How does a binder grip a helical surface where greasy side chains, exposed backbone and charged groups lie side by side? It has to cover the nonpolar parts while giving a partner to any polar group it takes away from water. That was the problem posed by the PABC domain of the cytoplasmic and nuclear polyadenylate-binding protein of Yarrowia lipolytica.

The target sequence was: VADSISNALENAPEEQHKQLVGEALYPKVLAEKAIDGNAEFAGKITGMLLEMPIKEILEVIDDEEGLQAQINDAITAYNEYLN

The binder, a nanobody, started as: EVQLVESGGGLVQPGGSLRLSCAASGRSISFFRLAWYRQAPGKGRELVAGISALGATNYADSVKGRFTISRDNAKNTLYLQMNSLRPEDTAVYYCAAAEPGDYRGGRVITSPYEYWGQGTLVTVSS

Computed backbone of the complex, before any changes:
């Protein structure tokens, strides 16, 4: 997935880079057990993750444990915001 | 609604250090993007440093290596450690907060900084 995204970025203007990464990232966030298919929640978490440098996102997007850790950190921050 | 209050400003000699704090109240800032801006006399407001909810940082070139932004979500507080201060760092320093981006309807949404403190004055002079 990271290689496919990197190829797409090479063929796209820089202003589209977060959009392209988001299209790959959002389904993975939505599929997380803690998100349980909640589209609004997944959108907030994905938005937080997209604040990381794209390079860092690509380093973890194929690393199941690494991506889950980032998602969990985002969920923790969001839950503290809600409470 | 978030209220932000800066503290820690003062007079310091060139080469000195200061640590600024920005206490937030009203809501938890753990979800927020945070930043320090500064405004020198006769100049516009400029970004000094930013930090995302997940800890990703960015700095203006003029302060890299000298300033460090950090956040403590448990204390609802943002910090700026300023080292090796120079006279050109003299300014009113403001903390700012924005909601993080969203991914909604297949689109990336970015929020502007909407919450600002009243500022704390830093003077670097002999």
């Amino acid at each position: 997935v990271a290689d496919s995204i990197s190829n797409a970025l090479e063929n796209a203007p820089e202003e589209q880079h977060k959009q392209l990464v988001g299209e790959a990232l959002y389904p993975k966030v939505l599929a997380e057990k803690a998100i349980d298919g909640n589209a609004e929640f997944a959108g907030k978490i994905t938005g937080m993750l997209l604040e990381m440098p794209i390079k860092e996102i690509l380093e973890v997007i194929d690393d199941e444990e690494g991506l889950q850790a980032q998602i969990n950190d985002a969920i923790t921050a969001y839950n503290e915001y809600l409470n | 609604e978030v209220q932000l209050v800066e503290s820690g400003g003062g007079l310091v000699q060139p080469g000195g250090s200061l640590r600024l704090s920005c206490a937030a109240s009203g809501r938890s800032i753990s979800f927020f993007r945070l930043a320090w801006y500064r405004q020198a006399p006769g100049k516009g407001r400029e970004l000094v440093a930013g930090i995302s909810a997940l800890g990703a940082t960015n700095y203006a070139d003029s302060v890299k290596g000298r300033f460090t932004i950090s956040r403590d979500n448990a204390k609802n507080t943002l910090y700026l450690q300023m080292n090796s201060l120079r006279p050109e760092d003299t300014a009113v320093y403001y903390c700012a907060a924005a909601e993080p981006g969203d991914y909604r309807g297949g689109r990336v949404i970015t929020s502007p900084y909407e919450y600002w403190g009243q500022g704390t004055l830093v003077t670097v002079s002999s």

Residues are numbered sequentially along each chain, not by an antibody scheme. Every structure here, like every gain, loss or absence of effect, was estimated by computation rather than measured.

At the start, the binder's CDR1 loop lay against target Tyr81, with binder Phe31 reaching target Lys44, Met48 and Tyr78. Binder Leu54 in CDR2 and Pro100 in CDR3 also met target Met48, and the rest of CDR3 stretched past target Gly43 to Gln19. Each mutant was compared with its parent, the best design up to that point.

F32M, in CDR1, was predicted to diminish binding slightly. Binder Phe32 had rested against target Tyr81, whereas methionine found no lasting contact, and neighbouring Phe31 lost its hold on target Lys44 and Met48. The rigid ring may have helped to position the loop.

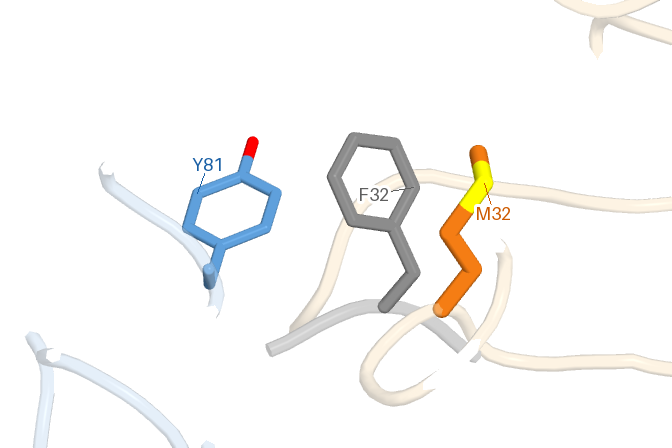
F32M is shown beside target Tyr81, with the old side chain gray, the new one orange and the target residue blue. Dashes in these pictures mark polar contacts in a single prediction; some don't hold up in repeat predictions, and the text doesn't count them.

The CDR2 change S52K left predicted binding about the same. Serine had only grazed target Glu51, and the longer lysine lay against it, but no salt bridge appeared. Placing opposite charges near each other was evidently not enough.

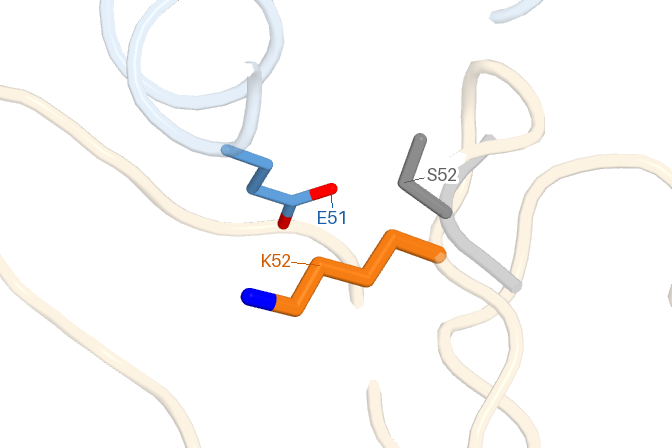
S52K is shown with target Glu51.

Combining R33Y in CDR1 with R107Y in CDR3 also made little difference to predicted binding. Binder Tyr33 leaned on target Glu51 as arginine had, and position 107 stayed at the fringe of target Gln19. Binder Gly101 lost its backbone hydrogen bond to target Glu51 while binder Pro100 gained contact there, possibly an even trade.

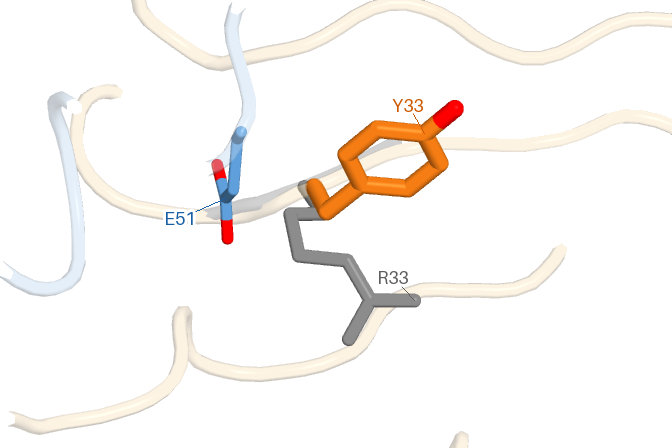
R33Y is shown with target Glu51.

With G106T, in CDR3, computed binding was essentially unchanged. The backbone hydrogen bonds from binder Gly106 and Val108 to target Gln19 disappeared, as did the bond from binder Asp102 to the backbone of target Lys44. Either these contributed little or new contacts compensated, such as a bond from binder Tyr103 to the backbone of target Glu23.

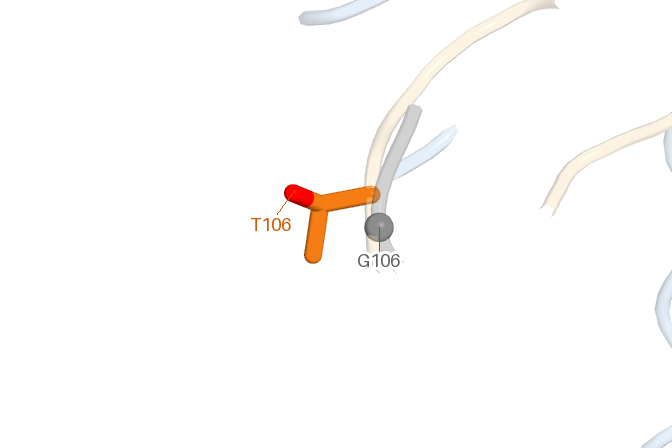
G106T is shown, with no target residue near enough to draw.

R107T had no appreciable effect on predicted binding. Threonine, like arginine and tyrosine before it, merely brushed target Gln19, suggesting that neither charge nor size mattered much at this binder position.

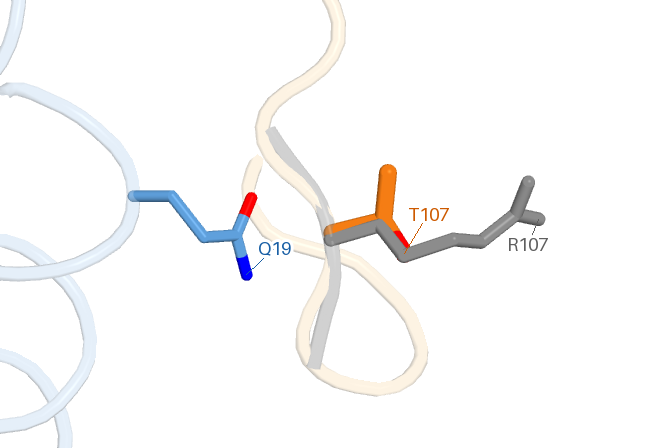
R107T is shown with target Gln19.

The CDR3 mutant Y103T was predicted to diminish binding. The binder's tyrosine had spread across target Gly22, Tyr26, Gly43 and Thr46. Threonine kept the backbone pairing with target Gly43 and added a hydrogen bond there, but no longer reached target Gly22 or Tyr26. Glycines leave shallow hollows on a helix, and a broad ring probably filled this one as a short side chain could not.

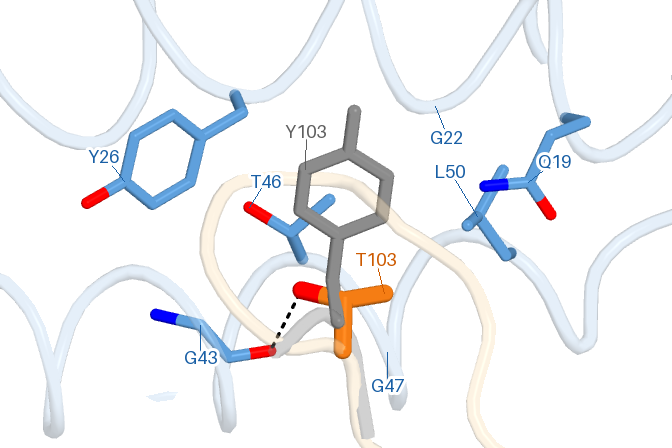
Y103T is shown among target residues including Gly22, Tyr26, Gly43 and Thr46.

G101S, also in CDR3, was predicted to boost binding, and this mutant became the parent. Glycine had offered target Glu51 only a backbone hydrogen bond. Serine kept that, added a bond from its hydroxyl and fitted against target Gly47 and Glu51, while binder Arg33 formed a salt bridge to the same glutamate. These gains apparently outweighed losses that included the salt bridge between binder Asp102 and target Lys44.

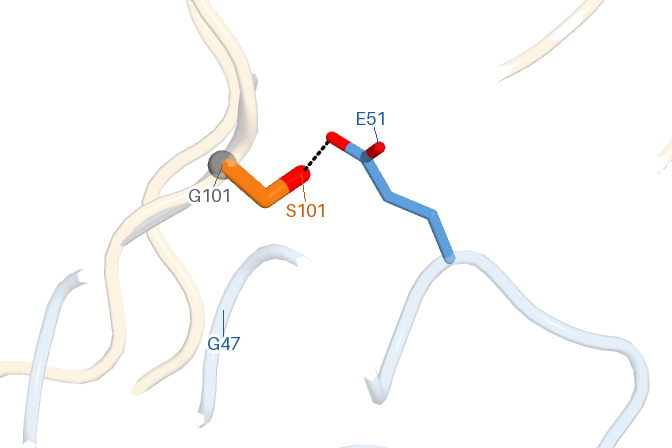
G101S is shown with target Gly47 and Glu51.

Predicted binding held steady with S28T in CDR1. Serine had skimmed target Glu80, and threonine came only into glancing contact with target Glu80 and Tyr81, so its extra methyl group seemed to bury little.

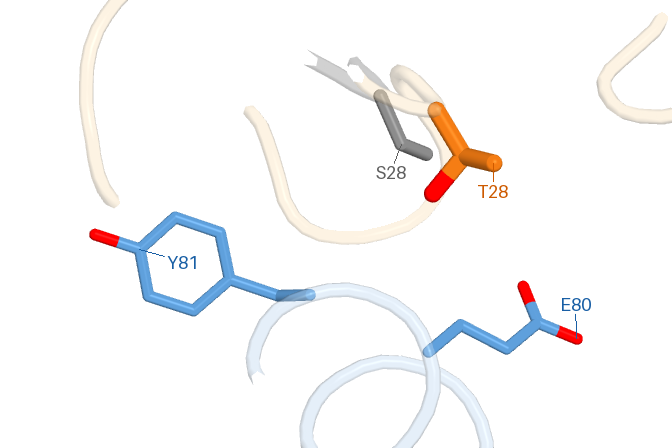
S28T is shown with target Glu80 and Tyr81.

Together, F31V and P100H were predicted to boost binding, and both were carried forward. The smaller binder Val31 gave up target Lys44 but kept target Met48, Ala77, Tyr78 and Tyr81. Binder His100 reached target Lys44 and Tyr78 as well as the Met48 that proline had touched. Binder Ser30 also exchanged its hydrogen bond to target Glu80 for bonds to the backbone of target Ala77 and Tyr81. The loops may have shared the patch more comfortably, although this mutant alone could not apportion the credit.

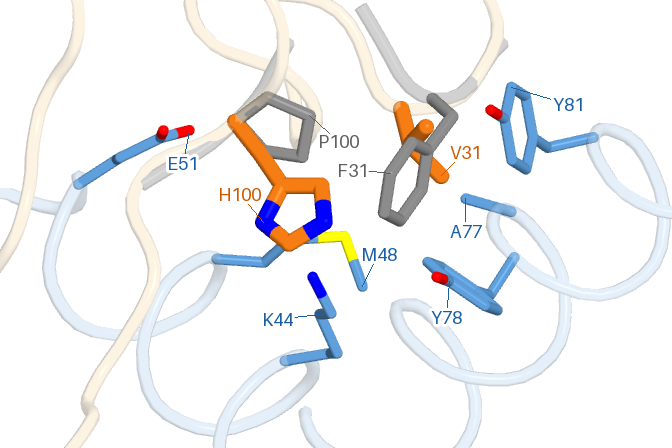
F31V and P100H are shown with target Lys44, Met48, Glu51, Ala77, Tyr78 and Tyr81.

On this new parent, S52A was neutral for predicted binding. Alanine sat against target Glu51 just as serine now did, so the hydroxyl looked dispensable. Binder His100 lost contact with target Tyr78 at no evident cost.

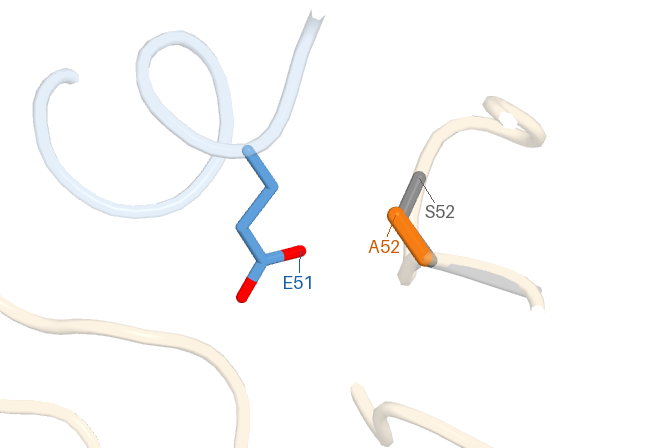
S52A is shown with target Glu51.

The paired reversions H100P and S101G were predicted to diminish binding. Proline made only faint contacts where histidine had covered target Lys44, Met48 and Tyr78. Glycine surrendered the packing on target Gly47 and Glu51 and the side-chain hydrogen bond. Thinner coverage of this helix was a plausible cause, but the cost of each change could not be separated.

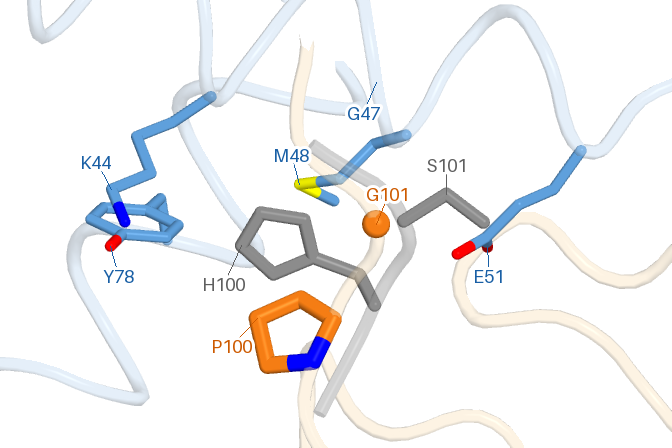
H100P and S101G are shown with target Lys44, Gly47, Met48, Glu51 and Tyr78.

The single reversion V31F was predicted to diminish binding greatly. Phenylalanine still touched target Met48, Tyr78 and Tyr81 but not Ala77, and binder Ser30 lost its bonds to the target backbone. This isolated the value of valine when binder His100 was present. Perhaps the phenylalanine and histidine rings crowded the same patch and shifted CDR1, which would explain why phenylalanine had seemed less costly alongside proline.

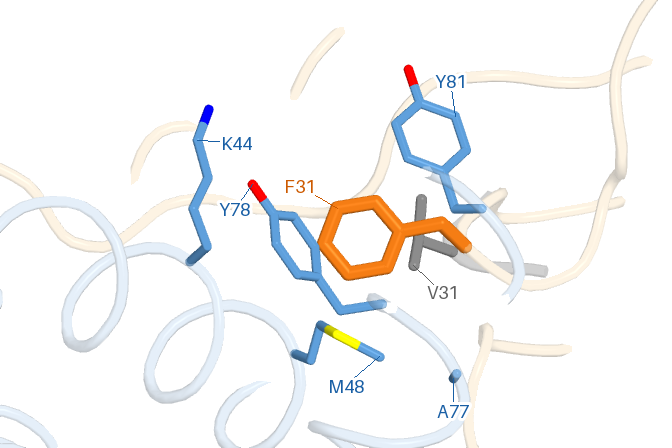
V31F is shown with target Lys44, Met48, Ala77, Tyr78 and Tyr81.

For S101Y, the prediction was a slight boost to binding, and the mutant became the parent. Tyrosine retained the packing on target Gly47 and Glu51 and the backbone bond to that glutamate, though serine's hydroxyl bond and the salt bridge from binder Arg33 were gone. Further along, binder Gly106 and Val108 bonded to target Gln19, and Val108 met target Leu50. Since serine and tyrosine both served well, covering the surface may have mattered more than the hydroxyl bond.

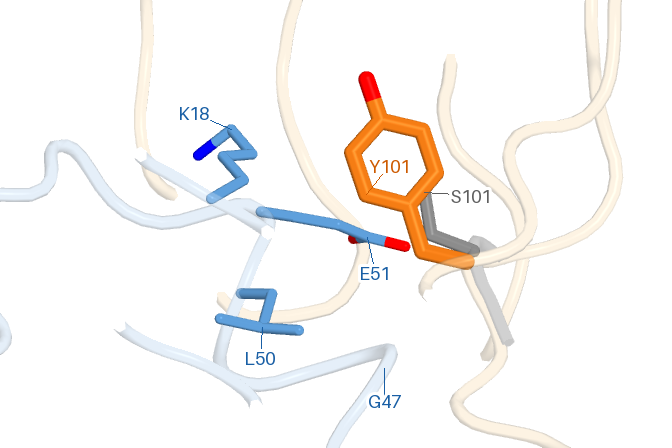
S101Y is shown with target Lys18, Gly47, Leu50 and Glu51.

S28V was predicted neither to boost nor to diminish binding. Valine settled against target Tyr81, which serine had hardly reached, but binder Arg104 came near the similarly charged target Lys44. The effects may have cancelled, or both may have been small.

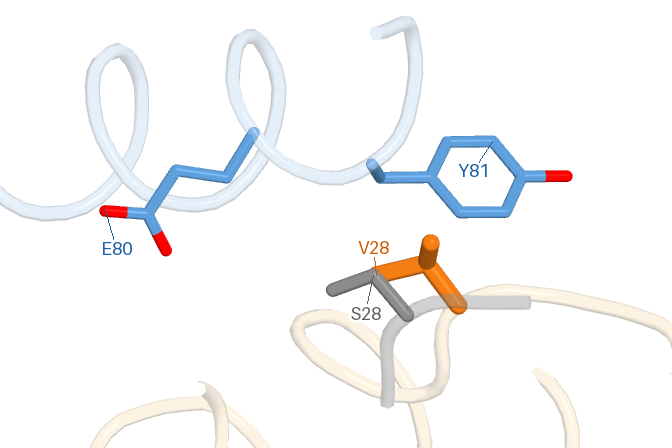
S28V is shown with target Glu80 and Tyr81.

The CDR3 change V108T diminished predicted binding. Threonine has nearly the shape of valine, with a hydroxyl replacing a methyl group. It stayed on target Leu50 but lost valine's packing and backbone bond with target Gln19, and binder Gly106 and Asp102 lost hydrogen bonds too. G106T had shed the same bonds without penalty in an earlier parent, so the loss of nonpolar contact seemed the likelier cause.

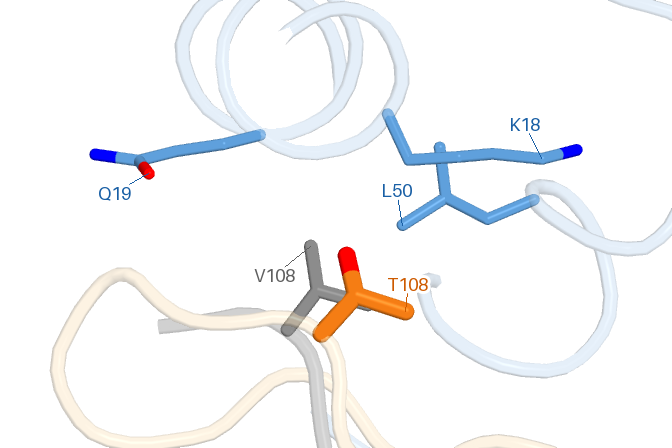
V108T is shown with target Lys18, Gln19 and Leu50.

Repeated on the parent carrying Tyr101, S52A again left computed binding about level. Alanine preserved serine's contact with target Glu51, and a new contact between binder Ala53 and target Met48 brought no clear benefit.

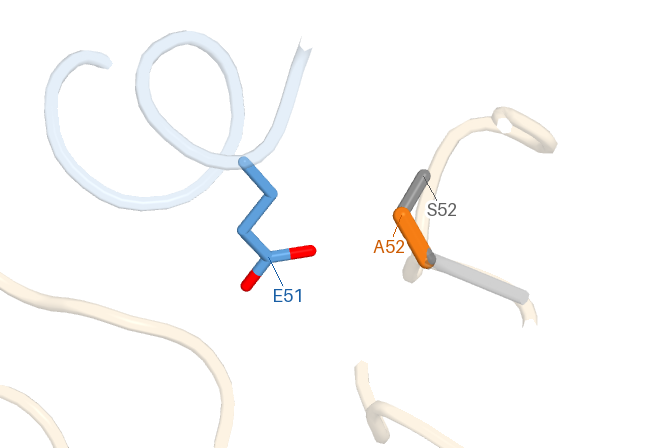
S52A is shown beside target Glu51.

S28N produced no clear shift in predicted binding. Asparagine lay more fully against target Tyr81 than serine had, while binder Ser30 lost its bonds to the target backbone and binder Val31 left target Tyr78. The contacts did not explain why these losses were tolerated, which cautioned against blaming the V31F result on Ser30 alone.

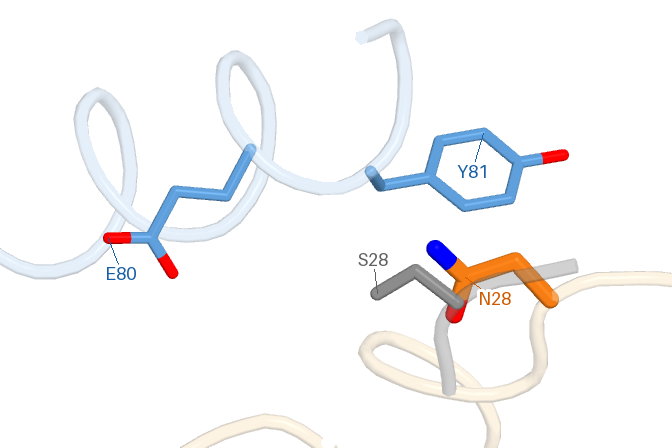
S28N is shown with target Glu80 and Tyr81.

The best design overall was the S101Y mutant, which differed from the start by F31V, P100H and G101Y. It was predicted to bind far better than the starting nanobody, and its interface was modelled with confidence.

Its sequence was: EVQLVESGGGLVQPGGSLRLSCAASGRSISVFRLAWYRQAPGKGRELVAGISALGATNYADSVKGRFTISRDNAKNTLYLQMNSLRPEDTAVYYCAAAEHYDYRGGRVITSPYEYWGQGTLVTVSS

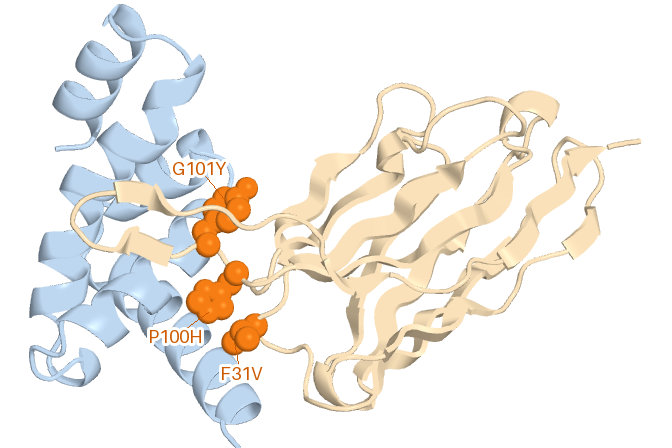
The final complex is shown with the target pale blue, the binder pale orange and the side chains that differ from the start as orange spheres.

The predictions favored a binder that covered the target helix from Gly43 to Glu51 with side chains sized to the available room. That meant a compact, nonpolar valine at binder position 31, paired with histidine at 100, around target Met48 and Tyr78. It also meant serine or, slightly better, tyrosine at binder position 101 over target Gly47 and Glu51, an aromatic ring at binder position 103 over target Gly22 and Gly43, and a nonpolar valine at binder position 108 between target Gln19 and Leu50. Phenylalanine was mildly preferred at binder position 32, while positions 28, 52 and 107 tolerated everything tried. The choices to avoid in the binder were glycine at 101, a short or polar substitute such as threonine at 103 or 108, and above all a bulky phenylalanine at 31 alongside His100.